Substitutions in an antibody Fv against a molybdopterin synthase sulfur carrier subunit

The target is the molybdopterin synthase sulfur carrier subunit from a member of the Chloroflexota.

Target sequence: MKVTVRPFLFIRDALGDQREIEVKLNSSATISDLLTTLRREYGLPDEIPIGRGVFELFHGNEVRNMVILKDGRNIRFLEGMETKLEDGAEIALFPPVVGG

Starting antibody Fv, heavy chain (HC) and light chain (LC): VH: EVQLVESGGGLVQPGGSLRLSCAASGFTFSSYAIHWVRQAPGKGLEWVASIYPSYDYAYYADSVKGRFTISADTSKNTAYLQMNSLRAEDTAVYYCARKDYLDDDKGIDYWGQGTLVTVSS VL: DIQMTQSPSSLSASVGDRVTITCRASQSISKWLAWYQQKPGKAPKLLIYSASTLQSGVPSRFSGSRSGTDFTLTISSLQPEDFATYYCQQDISYPYTFGQGTKVEIK

A model of the two together, with the target as the first chain:
């Protein structure tokens, strides 16, 4: 299957400043499988330097500081990391926004 | 208190353009997705477009893709719907509404009063 | 696209009646269905989200339930102020889609 990943802000920078990335996955892939692919094959790091600190994306296999939408639905309200993907799905990766 | 106020509706000829505004107040604008939902006279509700203002990320209904553009100005807490190449079937009351995208187990919990767009010769 | 089919399209009932409105999704949407009330000349108002969770400030006579892809809005004892049109809406994925509406008229 193919899915479209849309990274934003510092996550987009970490993925080479691409507005969208088409990712090929096995037909039974989950969000967890997608993130593994992004880390191994696209170089998505565990941390992003921001100012004097870091923006942690991963702690081991746990996702930190990313909001992940599947076709507009926050995966926290689906099956989380085990959320199944379908061909043509749109996956948005948002860093959290600090309100001001 | 939460407010969403639409403006910019009116009478326009087919093929014309209008720009709708949705002025938001009383909440953290960057924490919500903003939606445009329309209702033709005597008809039901139809989702039109959505935007995530802090990310400038948008979705569109197929019926409006290529003709409508949703945008937002976070410094003004305002979303916009630019409507080009208007057709008679675009005649409707246009509502702006909000939905929490962090706690998106909730529905569309605040709606503006709507602004009428009439596309007629 | 996910089609939402409401029934009935309209109904008439007396004050105090139990009213049931149903909504069917064309595919699985899990619990991700909302119910809205719209009075003439007014914006829609959220009643229920996540199939069965009552929005703050909504009277407890309103309730929602789910069985598979079938969803039900129930008004346990109809009041005069419940004269309105009711819409279901799925929000599992874009495009968001609404049912065609159910008009509730008081006899």
């Amino acid at each position: 299957m193919k899915v479209t990943v849309r990274p934003f802000l510092f996550i987009r920078d970490a993925l080479g400043d691409q507005r969208e990335i088409e990712v090929k996955l096995n037909s039974s892939a989950t969000i967890s499988d997608l993130l593994t692919t992004l880390r191994r094959e696209y170089g998505l790091p565990d941390e992003i330097p921001i100012g004097r600190g870091v923006f942690e994306l991963f702690h081991g296999n746990e996702v930190r500081n990313m909001v992940i939408l599947k076709d507009g639905r926050n995966i926290r309200f689906l099956e989380g990391m085990e959320t199944k993907l379908e061909d043509g799905a749109e996956i948005a990766l948002f860093p959290p926004v600090v309100g001001g | 208190e939460v407010q969403l106020v639409e403006s910019g509706g009116g009478l326009v000829q087919p093929g014309g353009s209008l720009r709708l505004s949705c002025a938001a107040s009383g909440f953290t604008f960057s924490s919500y997705a903003i939606h445009w939902v329309r209702q033709a006279p005597g008809k039901g509700l139809e989702w039109v477009a959505s935007i995530y203002p802090s990310y400038d990320y948008a979705y569109y209904a197929d019926s409006v893709k290529g003709r409508f553009t949703i945008s937002a100005d976070t410094s003004k807490n305002t979303a916009y719907l630019q409507m080009n190449s208007l057709r008679a079937e675009d005649t409707a009351v246009y509502y702006c509404a909000r939905k929490d995208y962090l706690d998106d187990d909730k529905g569309i919990d605040y709606w503006g009063q709507g602004t009428l767009v009439t596309v007629s010769s | 696209d996910i089609q939402m089919t409401q029934s009935p399209s309209s109904l008439s009932a007396s004050v105090g009646d139990r009213v049931t409105i149903t909504c069917r999704a064309s595919q699985s949407i899990s619990k991700w269905l909302a119910w809205y009330q719209q009075k003439p000349g007014k914006a829609p108002k959220l009643l229920i989200y996540s199939a069965s969770t009552l929005q703050s400030g909504v009277p407890s006579r309103f309730s929602g339930s789910r069985s598979g892809t079938d969803f039900t809005l129930t008004i346990s004892s109809l009041q005069p102020e419940d004269f309105a049109t009711y819409y279901c809406q799925q929000d599992i994925s874009y495009p968001y889609t609404f049912g065609q509406g159910t008009k509730v008229e008081i006899k």

Residues are numbered sequentially along each chain. Everything said here about binding is a prediction computed from a modelled interface, and the structures are modelled too; none of it has been measured.

The first design carries one substitution, HC p.Tyr101Phe, in the third heavy-chain CDR loop. It is predicted to diminish binding greatly, so the starting antibody remains the best design so far. Tyr101 packs against the target's Phe94, and its backbone hydrogen-bonds to the target's Asn74. Phenylalanine keeps the aromatic ring and loses only the hydroxyl, which has no recorded partner on the target. The contacts therefore don't explain the size of the drop, and the model gives no dependable placement for Phe101.

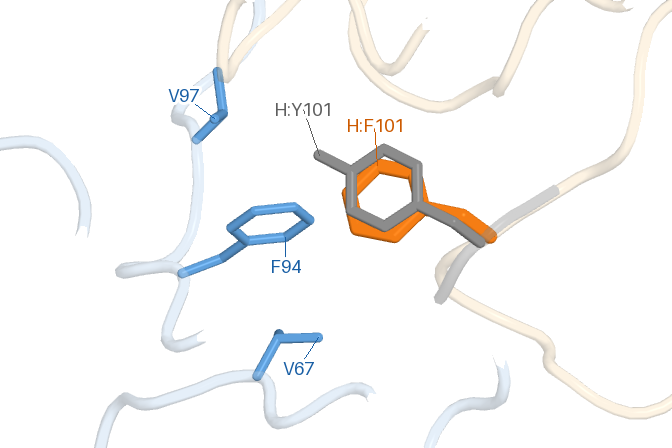
Close-up of HC p.Tyr101Phe laid onto the earlier design's pose, with the old side chain in gray, the new one in orange and the target's Val67, Phe94 and Val97 in blue. Here and below, any dashes link polar atoms that lie close in one sampled model; the text goes by what most predictions agree on, which may be fewer bonds.

The next design pairs HC p.Tyr52Phe, in the second heavy-chain CDR loop, with LC p.Ser52Asp, in the second light-chain CDR loop. Predicted binding again falls far below that of the best design so far, which is kept. HC Tyr52 packs on the target's Leu69 and Phe94, whereas LC Ser52 has no lasting contact with the target. Neither new residue is placed reliably, and the pair cannot show which substitution does the harm.

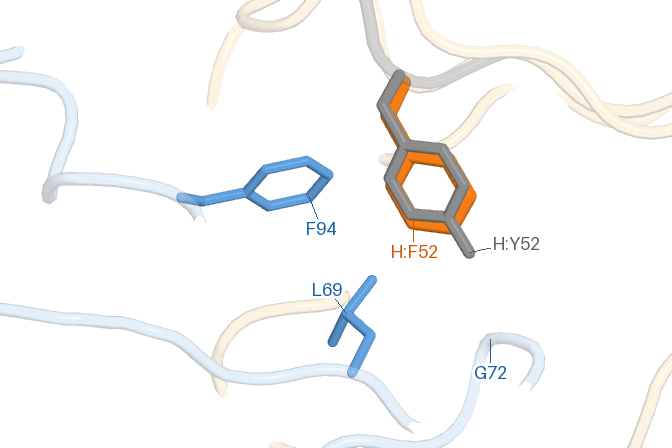
HC p.Tyr52Phe laid onto the earlier design's pose, beside the target's Leu69, Gly72 and Phe94.

HC p.Tyr59Leu and LC p.Tyr96Arg come together in the third design, and they are predicted to diminish binding by a large margin. The best design so far does not change. HC Tyr59 packs on the target's Asp71 and Gly72, and its side chain hydrogen-bonds to the backbone of Gly72. Leucine cannot make that hydrogen bond, which may be part of the loss. LC Tyr96 has no steady contact to lose, but arginine there adds bulk and charge, so its share remains open.

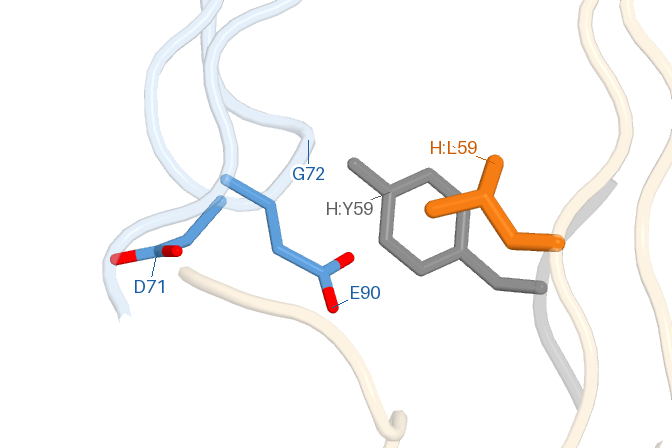
HC p.Tyr59Leu with the target's Asp71, Gly72 and Glu90.

The fourth design makes two heavy-chain substitutions, p.Tyr57Thr and p.Leu102Thr. Binding is predicted to be much weaker, and the design is set aside. Tyr57 packs on the target's Arg6, Phe8, Ala92 and Phe94 and hydrogen-bonds to Glu90. Leu102 packs on Val67, while its backbone hydrogen-bonds to Asn74 and Arg76. Threonine is smaller than tyrosine and more polar than leucine, so both sites probably lose packing, though the pair does not separate their effects.

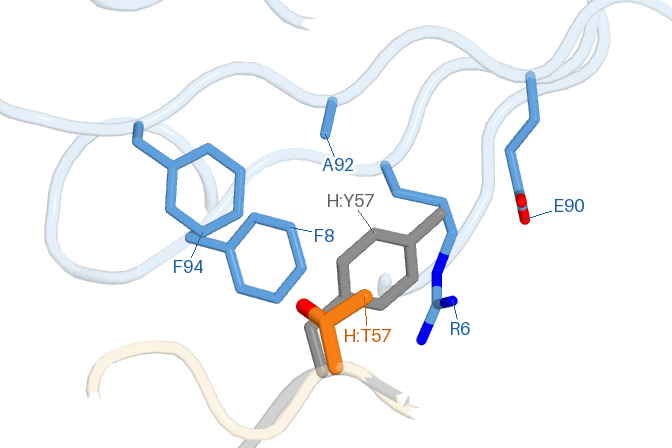
HC p.Tyr57Thr with the target's Arg6, Phe8, Glu90, Ala92 and Phe94.

Two light-chain substitutions follow: p.Ser30Asp in the first CDR loop and p.Thr53Asn in the second. This design is predicted to boost binding greatly and becomes the best design so far, so Asp30 and Asn53 are carried forward. Neither position has a steady contact with the target before or after the change. The contacts offer no reason for the gain, and nothing here divides it between the two.

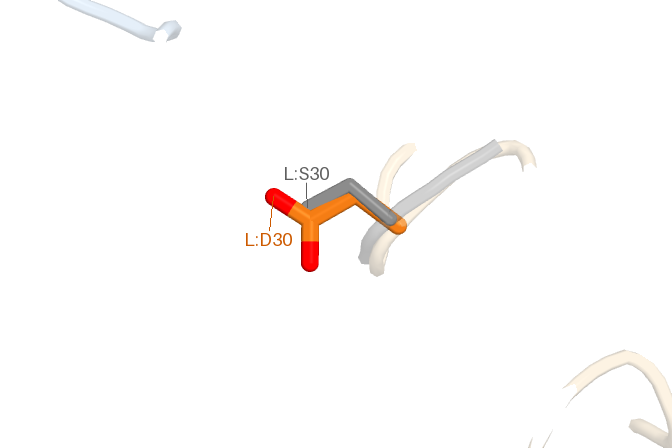
LC p.Ser30Asp, with no target residue close enough to be drawn.

HC p.Tyr52Phe now returns alone, on the improved background. It is predicted to diminish binding greatly, and the best design so far keeps Tyr52. This time the loss belongs to the one substitution. Tyr52 packs on the target's Leu69 and Phe94, contacts that a phenylalanine ring could in principle keep. The missing hydroxyl is the only chemical difference, yet it has no recorded hydrogen bond here, so the cause stays unclear.

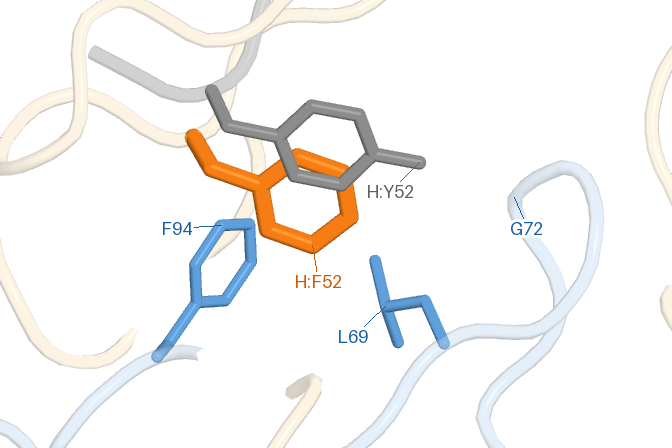
HC p.Tyr52Phe on the improved background, with the target's Leu69, Gly72 and Phe94.

The seventh design combines HC p.Tyr52Phe + p.Lys99Gln; position 99 opens the third heavy-chain CDR loop. Here too the prediction is a large loss of binding, and neither change is kept. Phe52 does keep its packing on Leu69 and Phe94 and also reaches Gly72. Lys99 sits near the target's Arg73, a like charge, and Gln99 makes only slight contact with it. Elsewhere, HC Tyr59 gains a hydrogen bond to Glu90 and LC Trp32 packs on Leu78, but HC Asp103 loses a salt bridge with Arg76 and HC Asp104 loses a backbone hydrogen bond to Arg73. This mixture doesn't settle why the design does poorly.

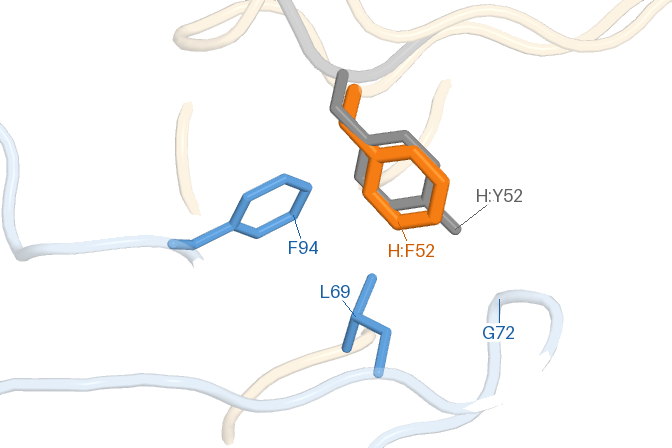
HC p.Tyr52Phe, made together with p.Lys99Gln, beside the target's Leu69, Gly72 and Phe94.

In the eighth design, HC p.Tyr55Lys joins HC p.Asp104Asn. The pair is predicted to diminish binding strongly, leaving the best design so far in place. Tyr55 packs on the target's Phe8, Leu9, Phe94, Pro95 and Val97, and its side chain hydrogen-bonds to the backbone of Pro95. Asp104 forms a salt bridge with Arg73. Lysine brings a charge into a largely hydrophobic patch and asparagine gives up the charge facing Arg73, so either change could plausibly hurt.

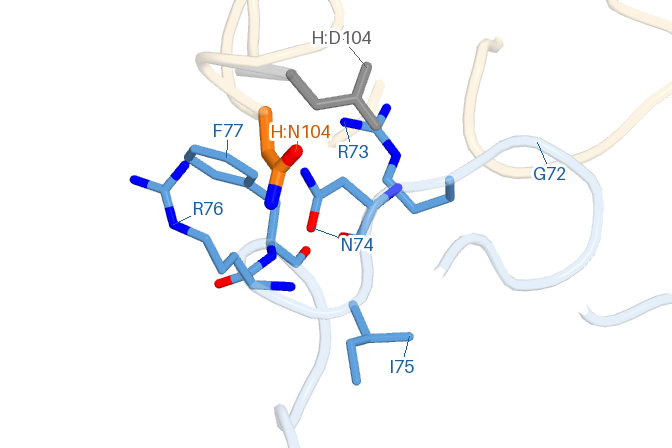
HC p.Asp104Asn laid onto the earlier design's pose, with the target's Gly72, Arg73, Asn74, Ile75, Arg76 and Phe77.

LC p.Ile92Tyr + p.Tyr94Asn alters the third light-chain CDR loop twice. The result is a predicted large drop in binding, and the loop reverts to Ile92 and Tyr94. Ile92 packs on the target's Leu78; Tyr94 packs on Gly72 and shares a backbone-to-backbone hydrogen bond with Asp71. Tyrosine may be too bulky at 92, and asparagine lacks the aromatic ring at 94, but the two effects are not separated.

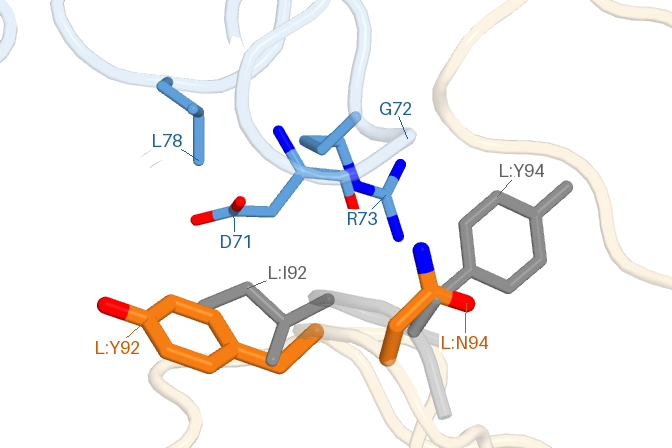
LC p.Ile92Tyr and p.Tyr94Asn laid onto the earlier design's pose, with the target's Asp71, Gly72, Arg73 and Leu78.

The tenth design replaces two aromatic residues, through HC p.Tyr57Arg and LC p.Trp32Leu. Binding is predicted to suffer badly, and both aromatics stay in the best design so far. Tyr57 lies among Arg6, Phe8, Glu90, Ala92 and Phe94, with its hydrogen bond to Glu90. Trp32 packs on Arg73 and Phe77, and its side chain hydrogen-bonds to the backbone of Phe77. Leucine cannot form that bond, and an arginine at 57 comes near the like-charged Arg6; either could contribute.

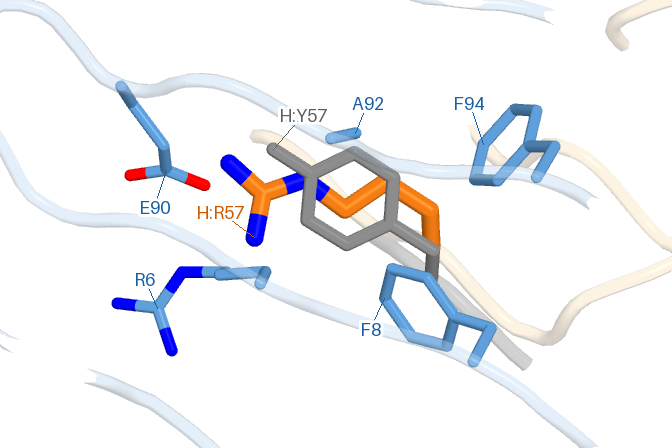
HC p.Tyr57Arg laid onto the earlier design's pose, with the target's Arg6, Phe8, Glu90, Ala92 and Phe94.

HC p.Lys99Gln is now made alone. It is predicted to boost binding, a plain gain, and Gln99 enters the best design so far. Lys99 lay near the target's Arg73, so removing a like charge probably helps, even though Gln99 has no steady contact of its own. HC Tyr52 now packs on Gly72 and hydrogen-bonds to its backbone, and HC Tyr59 hydrogen-bonds to Glu90. The Asp103 salt bridge and the Asp104 backbone hydrogen bond are lost, just as in the seventh design, so those losses alone do not doom a design.

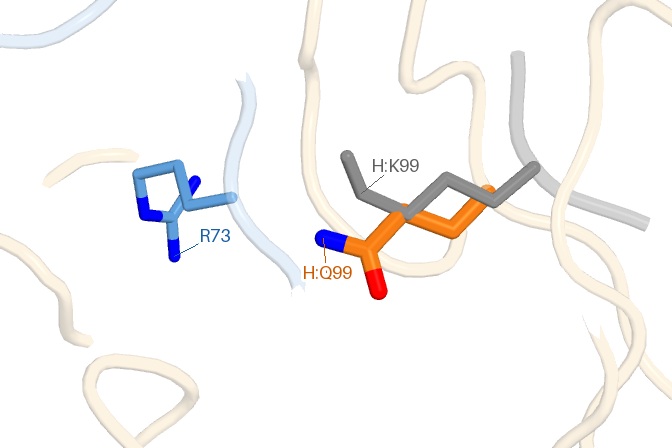
HC p.Lys99Gln beside the target's Arg73.

The twelfth design trades one hydrophobic residue for another at HC p.Leu102Phe and one aromatic for another at LC p.Trp32Tyr. Predicted binding drops sharply, and neither substitution is kept. Leu102 packs on Val67, with a backbone hydrogen bond to Arg76, while Trp32 packs on Arg73 and Leu78. Both replacements keep the general character of the side chain but change its size, which suggests a close fit at one site or both.

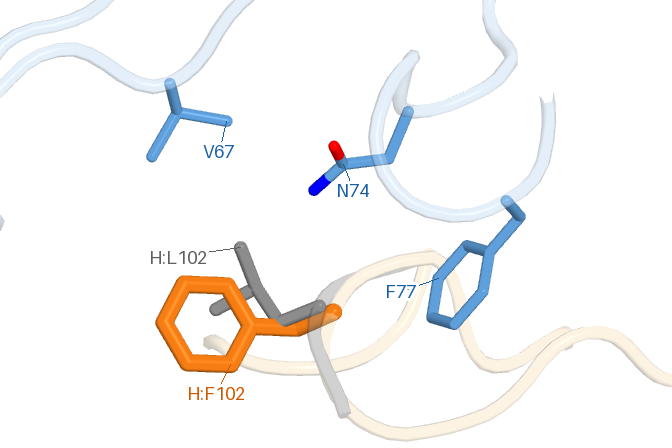
HC p.Leu102Phe with the target's Val67, Asn74 and Phe77.

HC p.Tyr52Phe appears once more, this time with HC p.Asp103Ile. The pair is predicted to boost binding plainly, so Phe52 and Ile103 both go forward. Phe52 keeps its packing on Leu69, Gly72 and Phe94 but gives up the side-chain hydrogen bond to Gly72. Asp103 made only slight contact with Arg76 and Phe77; Ile103 has a backbone hydrogen bond to Arg76. The seventh design is this same protein with Asp103, and it fell well short of an earlier best. Once Phe52 and Gln99 are present, then, isoleucine is predicted to be much better than aspartate at 103, perhaps because a hydrophobic side chain suits the surroundings of Phe77.

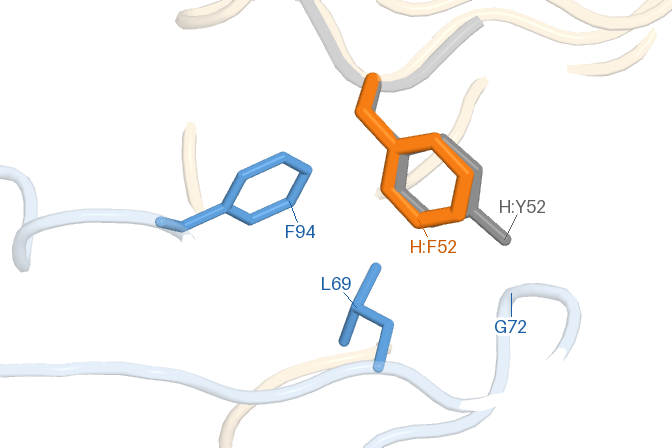
HC p.Tyr52Phe, made together with p.Asp103Ile, beside the target's Leu69, Gly72 and Phe94.

The fourteenth design places asparagine at two neighbouring positions, HC p.Ser54Asn + p.Tyr55Asn. It is predicted to diminish binding greatly and is dropped. Ser54 only grazes the target's Val97, but Tyr55 packs on Phe8, Leu9, Phe94 and Val97 and hydrogen-bonds to the backbone of Pro95. Losing the large aromatic side chain at 55 is the likelier cause, though the pair does not prove it.

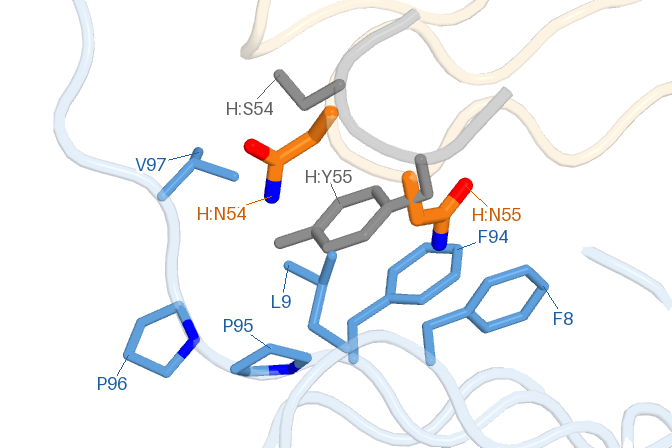
HC p.Ser54Asn and p.Tyr55Asn laid onto the earlier design's pose, with the target's Phe8, Leu9, Phe94, Pro95, Pro96 and Val97.

LC p.Tyr94Gln is tested on its own. Its predicted effect is a large loss of binding, and Tyr94 stays. The local contacts would not suggest this: Gln94 still packs on Asp71 and gains a backbone-to-backbone hydrogen bond with it, and HC Tyr59 and LC Ser93 also pack there. One unfavorable change is that LC Asp30 now lies near the target's Glu79, a like charge, which may account for some of the loss.

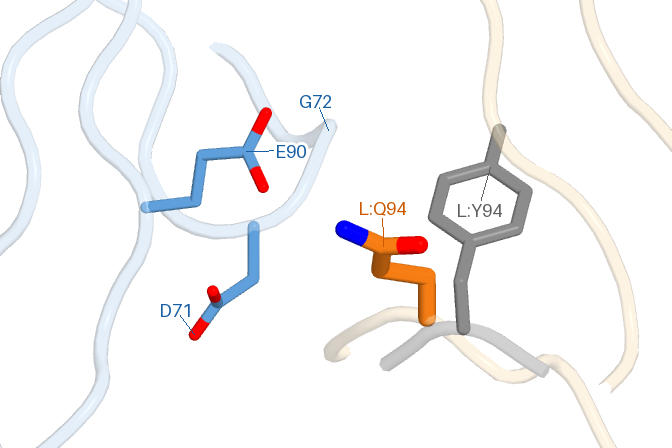
LC p.Tyr94Gln with the target's Asp71, Gly72 and Glu90.

The sixteenth design joins HC p.Ser30Lys, in the first heavy-chain CDR loop, to HC p.Ile103Asp, which restores the original aspartate. It is predicted to diminish binding greatly, so Ser30 and Ile103 remain. Lys30 packs on the target's Val97, where Ser30 only brushed Gly99 and Gly100, and Asp103 keeps the backbone hydrogen bond to Arg76. Going back to aspartate recreates the poorly predicted seventh design, now with Lys30 added, so the return to Asp103 could account for the loss. The effect of Lys30 alone is unknown.

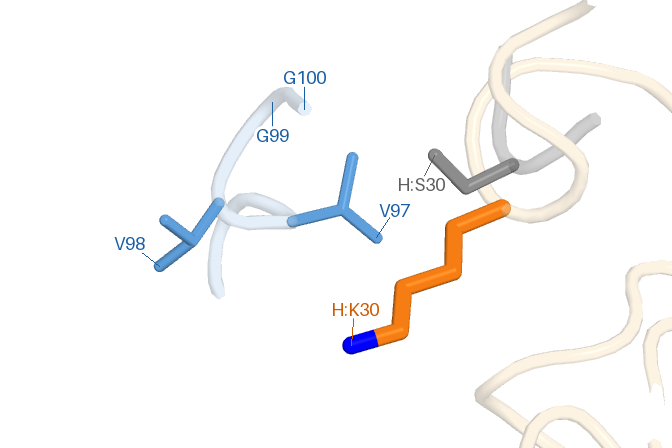
HC p.Ser30Lys with the target's Val97, Val98, Gly99 and Gly100.

The best design overall is therefore the one from the thirteenth trial, with HC p.Tyr52Phe + p.Lys99Gln + p.Asp103Ile and LC p.Ser30Asp + p.Thr53Asn. Its predicted binding is far stronger than that of the starting antibody.

Final design: VH: EVQLVESGGGLVQPGGSLRLSCAASGFTFSSYAIHWVRQAPGKGLEWVASIFPSYDYAYYADSVKGRFTISADTSKNTAYLQMNSLRAEDTAVYYCARQDYLIDDKGIDYWGQGTLVTVSS VL: DIQMTQSPSSLSASVGDRVTITCRASQSIDKWLAWYQQKPGKAPKLLIYSASNLQSGVPSRFSGSRSGTDFTLTISSLQPEDFATYYCQQDISYPYTFGQGTKVEIK

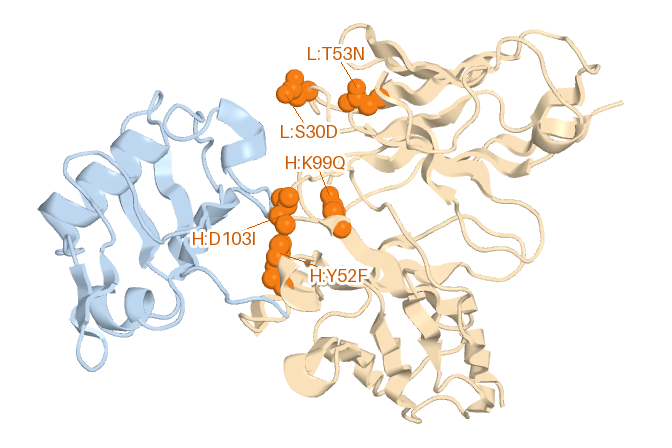
The whole final complex, with the target in pale blue, the binder in pale orange and the side chains that differ from the start shown as orange spheres.

Taken together, the predictions favor a binder that covers this target's hydrophobic surface with aromatic side chains and meets its arginines with acidic ones. In the second heavy-chain CDR loop, Tyr55 and Tyr57 cover Phe8 and Phe94, and Tyr57 also hydrogen-bonds to Glu90. Small, polar or charged replacements at these positions did badly, though always alongside another change. Tyr59 likewise looks worth keeping, on the evidence of one paired test. Position 52 needs an aromatic ring, but the choice depends on context: phenylalanine is predicted to hurt alone and to be acceptable beside Ile103.

In the third heavy-chain CDR loop, Tyr101 should stay, since even the loss of its hydroxyl is costly in the model. Leu102 appears to suit Val67 better than threonine or phenylalanine, again from paired tests. A neutral residue at 99 is preferred to a lysine facing Arg73, and isoleucine is preferred to aspartate at 103 when Phe52 and Gln99 are present. Acidic residues suit the region around Arg73: in the final model HC Asp105 and LC Asp91 both form salt bridges with it, although neither was varied.

On the light chain, Tyr94 is best left alone, and Trp32 and Ile92 probably are too. Asp30 and Asn53 are favored as a pair, for reasons the contacts do not reveal. The main things to avoid are positive charge near Arg73, loss of the large aromatics over Phe8 and Phe94, and the assumption that a substitution will behave the same way on every background.